Side-chain replacements in a nanobody directed at a Rotaria ubiquitin-like domain-containing protein

The target is a ubiquitin-like domain-containing protein from Rotaria, or possibly one domain of it.

Target sequence: MTTQEVLVTVKGHARLIEIDTNTVTMDSICRQIKIAVGLDDDTPTLIEIYNAKWKNFVAFTKIKQLYQERMIHFQLDEVTNLPDLNLLVRKI

Starting nanobody, numbered sequentially along the chain: QVQLQESGGGLVQAGGSLRLSCAASGSVTRLDSMGWYRQAPGKQREFVAISFGVAKGYAGSVKGRFTISRDNAKNTVYLQMNSLEPEDTAVYYCNVRKDDTKYWGQGTQVTVSA

Backbone model:
């Protein structure tokens, strides 16, 4: 059994998806999330993961963040303005 | 390094069905994603469907009508197209990703008559 169910929210609308956890790289996981919500795997997106300690979404930048939570919840934003990533991080 | 051969296109009446196939050859170990794009005359190429691992994704205009499937032993991806509409008329291109490189087929014509 090599799949995991995770929650993904896009524009406030949540859905459950399955991700393949056999090959775990940032690229593989991010592409699976995008594909599952109907995006091309090359679509620029900001992907965040919920951190229960801080009760907030934080940038998904490290694979270990998948293992830090009992329930895995991603949030996606489309990059509609080529913003500096620092802008998004500062708003957290 | 990866060569793609599409088949299954043709002329069909609205409401009909077609099944496209795309076989990959060459350096085909560990293919990442396989998928389908289409381009109608005078329009930009658009995403149709993609398969990566257990994930399957569809453009909104084809969701519920098209189904992607994949045979990893044969390195072949399929697109079952049901309830075809004239707006589905396009050249359909197979796409495969290996590492950071995308490979494209030469395309197969699908024409849906009213």
């Amino acid at each position: 059994m090599t799949t995991q169910e995770v929650l993904v929210t896009v524009k406030g609308h949540a859905r459950l998806i399955e991700i393949d956890t056999n090959t775990v790289t940032m690229d593989s996981i991010c592409r699976q999330i995008k594909i599952a919500v109907g995006l091309d795997d090359d679509t620029p997106t900001l992907i965040e993961i919920y951190n229960a300690k801080w009760k907030n979404f934080v940038a998904f930048t490290k694979i270990k963040q998948l293992y830090q939570e009992r329930m895995i919840h991603f949030q996606l934003d489309e990059v509609t303005n080529l913003p500096d990533l620092n802008l998004l991080v500062r708003k957290i | 390094q990866v060569q793609l051969q599409e088949s299954g296109g043709g002329l069909v009446q609205a409401g009909g069905s077609l099944r496209l196939s795309c076989a990959a050859s060459g350096s085909v170990t560990r293919l990442d994603s396989m998928g389908w794009y289409r381009q109608a005359p005078g329009k930009q190429r658009e995403f149709v469907a993609i398969s990566f691992g257990v994930a399957k994704g569809y453009a909104g205009s084809v969701k519920g009508r098209f189904t992607i499937s994949r045979d990893n032993a044969k390195n072949t991806v399929y697109l079952q197209m049901n309830s075809l509409e004239p707006e589905d008329t396009a050249v359909y291109y197979c796409n495969v990703r290996k590492d950071d490189t995308k490979y494209w087929g030469q395309g197969t014509q699908v024409t849906v008559s009213a």

All structures and effects described here are computed predictions, and none has been confirmed by experiment.

The first design, Ile50Gly+Lys56Thr, alters the nanobody's CDR2, where Ile50 rests against target Ile35 and Asp41 and Lys56 grazes target Ile35. Relative to the starting sequence, the pair is predicted to be beneficial for binding, and this design becomes the parent. Both new residues touch the target only lightly. Framework Phe47 gains contact with target Ile35 and Gly38, while binder Asp32 loses its salt bridge to target Arg31 and binder Phe52 leaves Ile35. Removing bulk may let the target helix settle closer to the framework, but neither replacement can be credited separately.

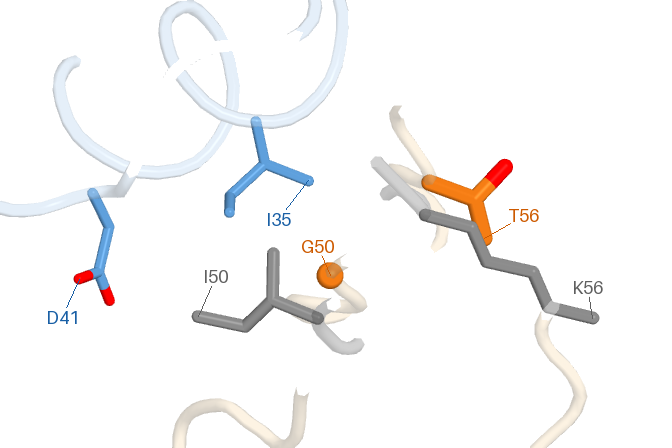
Ile50Gly+Lys56Thr beside target Ile35 and Asp41, with old side chains gray, new ones orange and target residues blue. The close-ups each come from a single predicted structure, whose polar contacts are dashed; the text goes by what most predictions agree on, which may be fewer bonds.

Phe52Lys+Gly57Leu replaces a CDR2 ring lying on target Ser28, Arg31 and Gln32, and a glycine that brushes target Ile35 and Gly38. The predicted consequence is greatly weakened binding. No reliable pose emerges, and either the lost aromatic packing or the added bulk could be responsible.

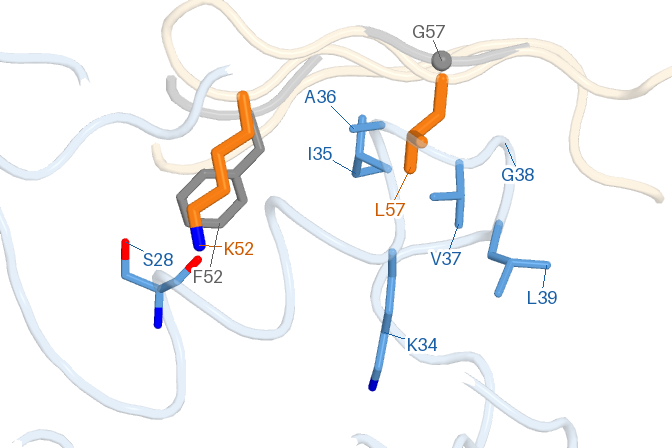
Phe52Lys+Gly57Leu overlaid on the parent's pose, near target Ser28, Ile35 and Gly38.

Gly57Glu changes only the glycine beside target Ile35 and Gly38. The computed outcome is a large loss of binding. The complex cannot be placed with confidence, possibly because there is little room for a side chain at the end of the target helix.

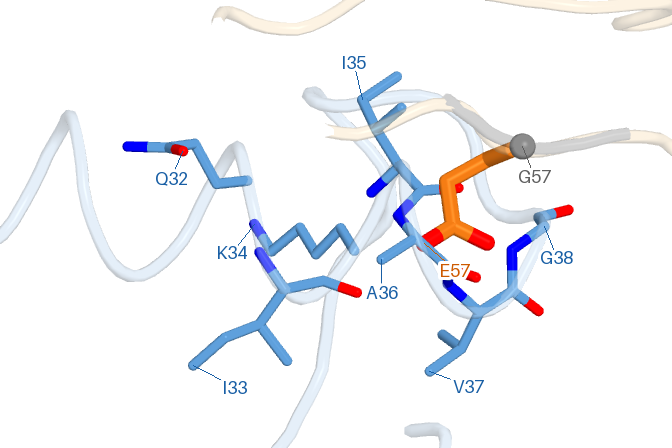
Gly57Glu with target residues Gln32 through Gly38.

Arg97Trp removes a CDR3 arginine that forms salt bridges with target Asp41 and Asp42 while lying against the like-charged target Arg31. The variant is expected to bind far less avidly than the parent. Its contacts are uncertain, but a bulky neutral ring presumably cannot stand in for the charge pairing.

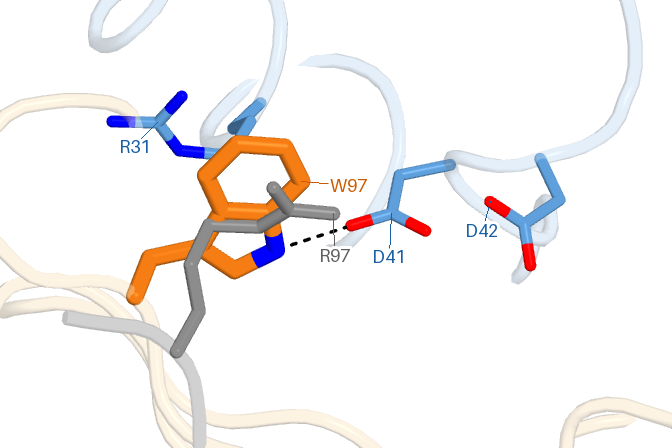
Arg97Trp with target Arg31, Asp41 and Asp42.

Ala55Leu enlarges a CDR2 residue that sits against target Gln32 and Ile35. The replacement is predicted to be detrimental to binding. Leucine keeps those contacts and reaches target Ala36, and binder Phe52 regains Ile35. However, binder Phe47 leaves Ile35, and binder Val54 leaves target Glu18 and Ile19. The extra nonpolar bulk seems to displace neighboring contacts without making up for them.

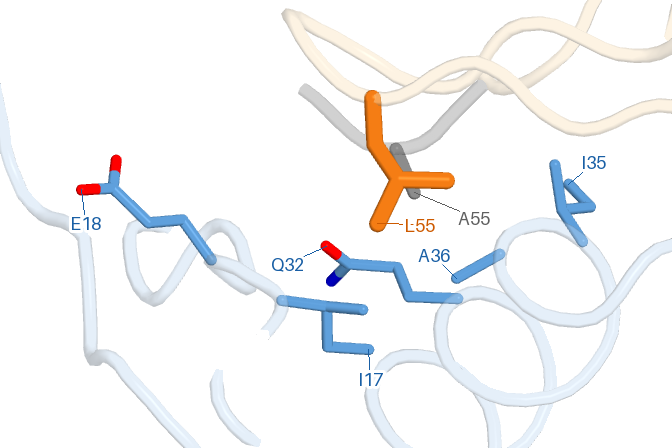
Ala55Leu with target Glu18, Gln32, Ile35 and Ala36.

Ser33Asp replaces a CDR1 serine that is hydrogen-bonded to target Asp41. The expected consequence is much weaker binding. No dependable pose is obtained, plausibly because a hydrogen-bond donor has become a carboxylate that repels Asp41.

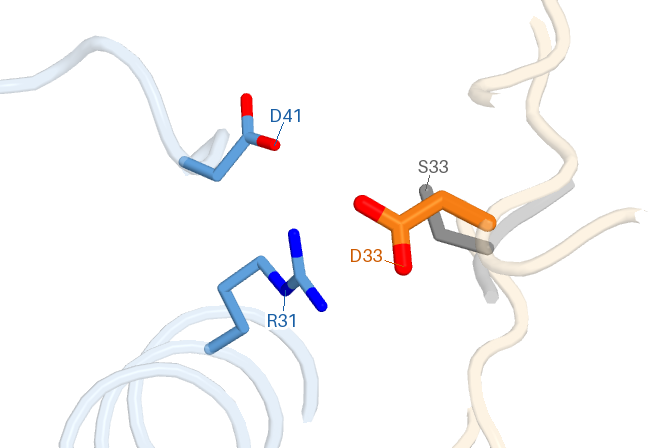
Ser33Asp with target Arg31 and Asp41.

Ala55Gln puts a longer, polar side chain in place of the alanine touching target Gln32 and Ile35. The modelled outcome is no real change in binding, and the parent is retained. Glutamine keeps both contacts and hydrogen-bonds to target Gln32 and the backbone of target Glu18, while binder Asp32 again pairs with target Arg31. These gains may be offset as binder Phe47 loses target Ile35 and binder Val54 loses target Thr3 and Glu18.

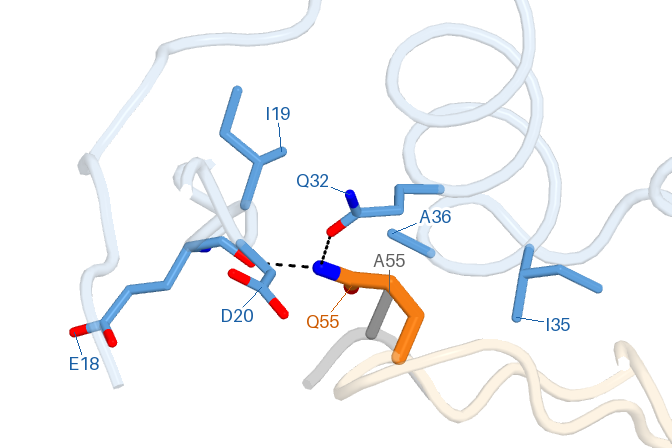
Ala55Gln with target Glu18, Gln32 and Ile35.

Gly50Asp adds an acid where the parent's CDR2 glycine only skims target Ile35. This variant is predicted to bind much less avidly than the parent. It has no trustworthy pose, and the cost may lie in burying a charge beside the nonpolar isoleucine.

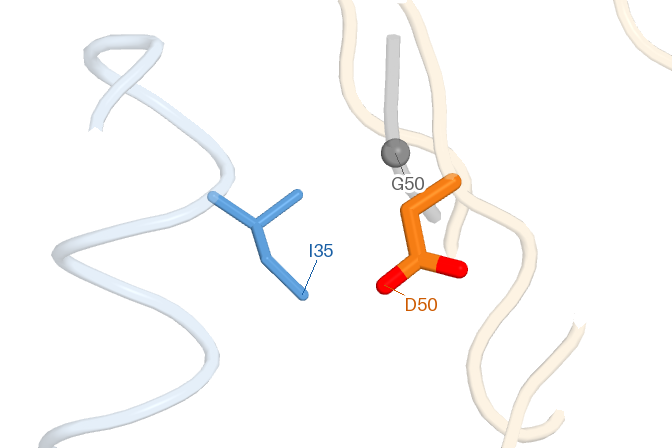
Gly50Asp with target Ile35.

Arg97Gln exchanges the CDR3 partner of target Asp41 and Asp42 for a neutral amide. It is expected to be strongly detrimental to binding. New contacts cannot be assigned, but the result suggests that polarity without positive charge is insufficient here.

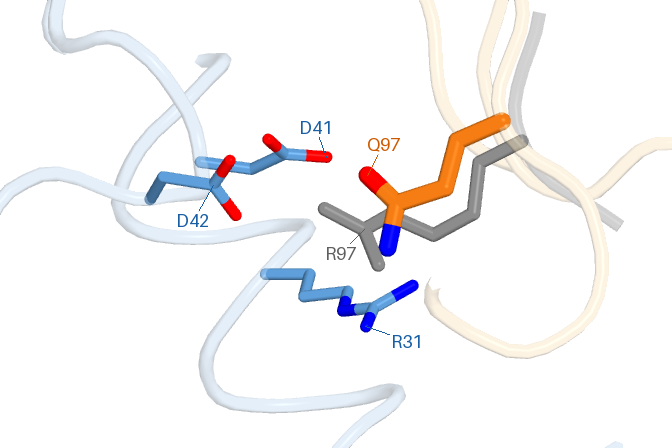
Arg97Gln with target Arg31, Asp41 and Asp42.

Phe52Leu+Gly57Pro changes both the CDR2 ring on target Ser28, Arg31 and Gln32 and the glycine near target Ile35 and Gly38. Sharply weakened binding is the predicted consequence, with no well-defined complex. Leucine offers less flat surface and proline restricts the backbone, but their effects cannot be separated.

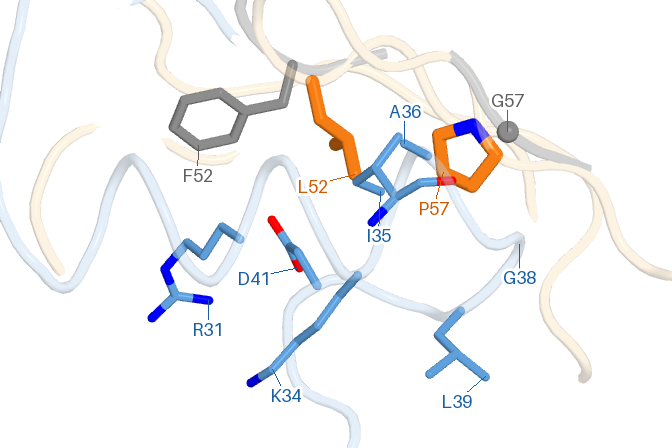
Phe52Leu+Gly57Pro overlaid on the parent's pose, near target Arg31, Ile35 and Gly38.

Gly57Val introduces a branched, nonpolar residue at the glycine bordering target Ile35 and Gly38. The outcome is a large predicted loss of binding, again without a reliable pose. Since valine fares like glutamate, size or backbone geometry seems to matter more than charge.

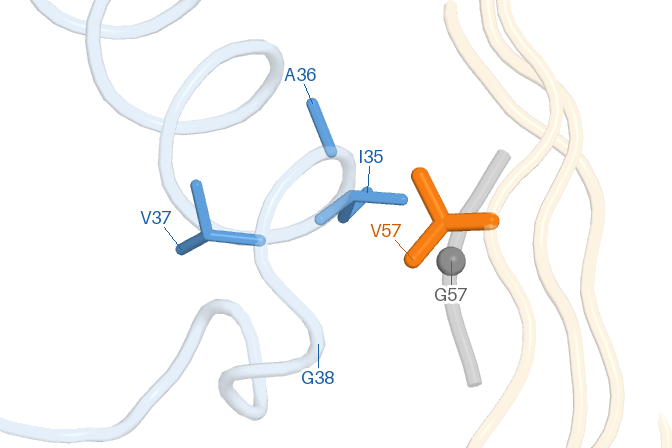
Gly57Val with target Ile35 through Gly38.

Arg97Glu reverses the charge of the CDR3 residue paired with target Asp41 and Asp42. The variant is expected to bind far less avidly than the parent. Its placement is unresolved, and repulsion from the aspartates probably outweighs any attraction to target Arg31.

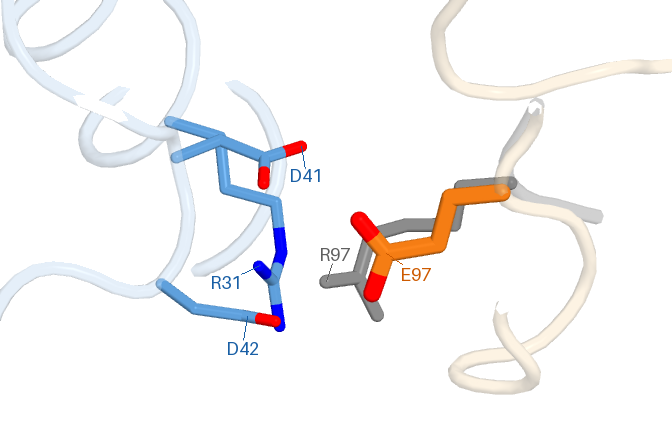
Arg97Glu overlaid on the parent's pose, with target Arg31, Asp41 and Asp42.

Ser51Ala+Gly57Ala makes small changes at two CDR2 residues that lightly touch target Ile35, the glycine also meeting target Gly38. The pair is predicted to be highly detrimental to binding, and no credible pose results. Even a methyl group may be too much at binder position 57, although loss of the serine hydroxyl could also contribute.

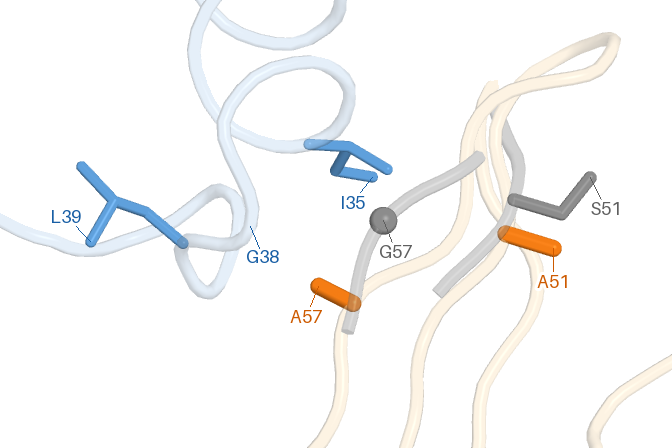
Ser51Ala+Gly57Ala with target Ile35, Gly38 and Leu39.

Gly57Leu, at the same glycine beside target Ile35 and Gly38, now appears with binder Phe52 intact. The computed consequence is greatly weakened binding, with no settled pose. This replacement alone is therefore enough to account for the result of Phe52Lys+Gly57Leu, and the effect of that lysine remains unknown.

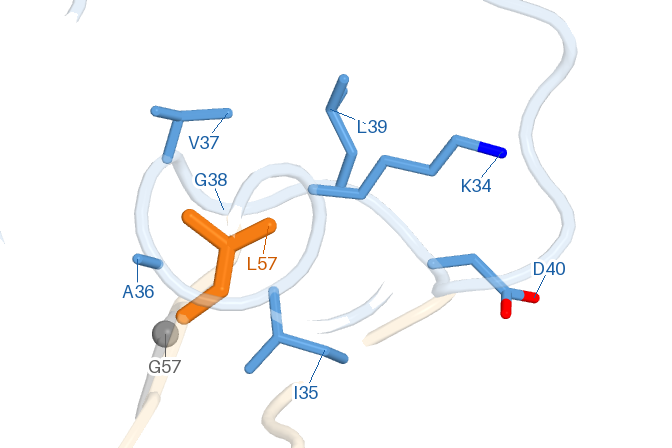
Gly57Leu overlaid on the parent's pose, with target Lys34 through Asp40.

Arg97Lys keeps the positive charge of the CDR3 residue that bridges target Asp41 and Asp42 and presses on target Arg31. The outcome is a predicted gain in binding, and this design becomes the parent. Lysine forms salt bridges with target Asp40 and Asp41, touches Asp42 and no longer crowds Arg31. Binder Arg30 also pairs with target Asp20, although binder Phe47, Val54 and Lys102 lose their respective contacts with target Gly38, Glu18 and Asp40. The smaller cationic group probably satisfies the acidic loop with less repulsion from Arg31.

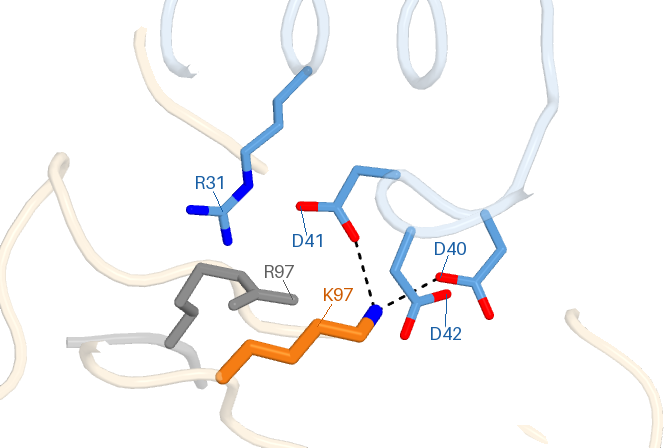
Arg97Lys with target Arg31, Asp40, Asp41 and Asp42.

Gly53Leu adds a side chain at a CDR2 position with no persistent target contact. The variant is predicted to bind more avidly than the parent and is carried forward. Leucine lies against target Asp20 and Gln32. In CDR1, Leu31 now meets target Thr23 and Ser33 hydrogen-bonds to target Arg31, while binder Val54 loses target Thr3. The leucine appears to fill previously unused space at the interface.

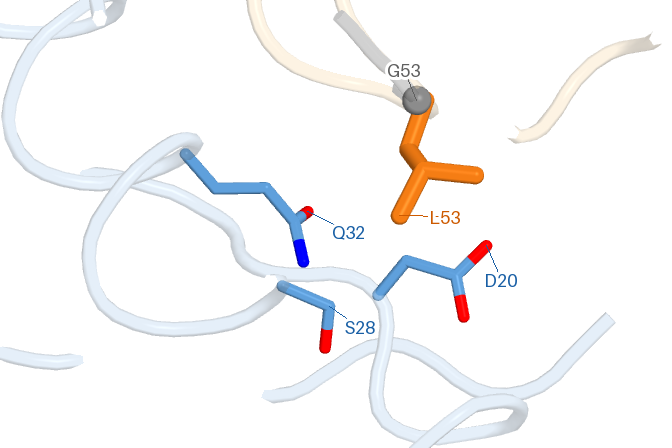
Gly53Leu with target Asp20, Ser28 and Gln32.

Thr29Ser removes a methyl group from a CDR1 residue that makes no consistent contact with the target. It is computed to be neutral for binding and is not kept. Serine is equally uninvolved, as would be expected of a position outside the interface.

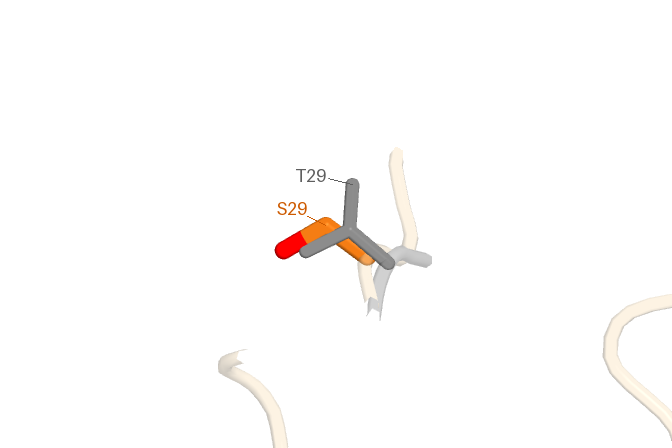
Thr29Ser, with no target residue near enough to be drawn.

Ser33Glu replaces the CDR1 serine that now hydrogen-bonds to both target Arg31 and Asp41. The modelled consequence is much weaker binding. Glutamate forms a salt bridge with Arg31 and touches target Ile35, but sits near the like-charged Asp41. Binder Lys97 loses its bridge to target Asp40 and approaches Arg31, binder Lys63 nears target Arg15, and binder Leu31 and Phe47 lose target Thr23 and Leu39, respectively. As with aspartate, an acid here seems to conflict with the target's acidic loop.

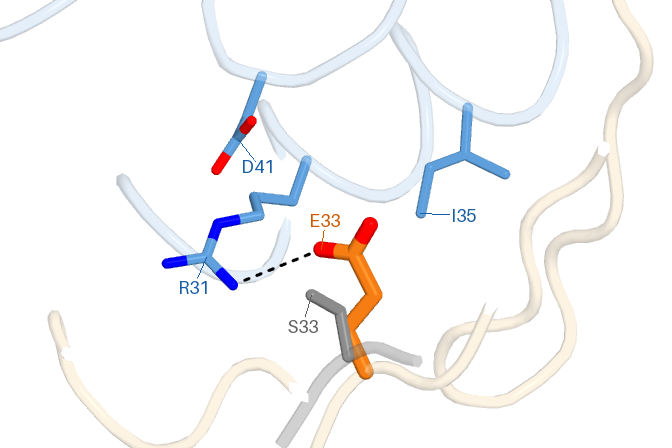
Ser33Glu with target Arg31, Ile35 and Asp41.

Val54Tyr+Thr56Val changes a CDR2 valine resting on target Ile19 and Asp20 and a threonine grazing target Ile35 and Ala36. The expected outcome is a loss of binding, so the parent stands. Tyrosine keeps Asp20 but trades Ile19 for target Met1 and Thr3, while Val56 retains the threonine's light contacts. Losing the nonpolar contact with Ile19 may matter, although neither replacement is tested alone.

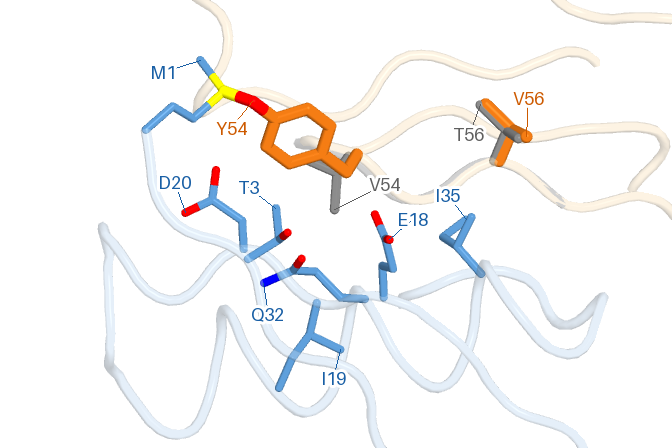
Val54Tyr+Thr56Val with target Met1, Thr3, Ile19, Asp20 and Ile35.

The best design overall is Ile50Gly+Gly53Leu+Lys56Thr+Arg97Lys. It is predicted to bind far better than the starting nanobody, with moderate confidence in the modelled interface.

Final sequence: QVQLQESGGGLVQAGGSLRLSCAASGSVTRLDSMGWYRQAPGKQREFVAGSFLVATGYAGSVKGRFTISRDNAKNTVYLQMNSLEPEDTAVYYCNVKKDDTKYWGQGTQVTVSA

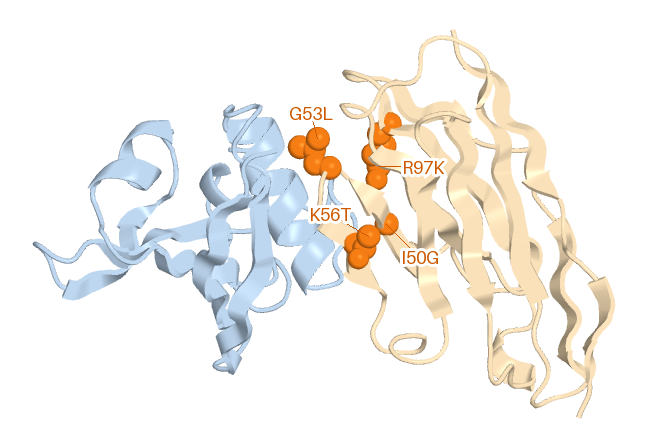
The whole final complex, with the target pale blue, the binder pale orange and side chains that differ from the start shown as orange spheres.

The predictions favor a binder that meets the target's acidic loop, Asp40 to Asp42, with positive charge and hydrogen-bond donors. Binder position 97 calls for a cation, with lysine preferred to arginine, probably because target Arg31 is close by. Binder Lys102 pairs with target Asp42, framework Tyr37 hydrogen-bonds to target Asp40, and framework Phe47 covers target Leu39 and Asp40. The binder's small, neutral Ser33 links target Arg31 and Asp41.

Along the target helix and adjacent strand, the favored design packs through binder Phe52, Leu53, Val54 and Ala55, supported by binder Arg30 on target Asp20 and binder Leu31 on target Thr23. Leucine is preferred to glycine at binder position 53, and position 55 accepts alanine or glutamine better than leucine. The case for Phe52 and Val54 rests on contacts and paired replacements only, and Gly50 and Thr56 are favored as a pair. The predictions argue most strongly against acids at binder positions 33 and 50, removal of the positive charge at 97, and replacement of Gly57.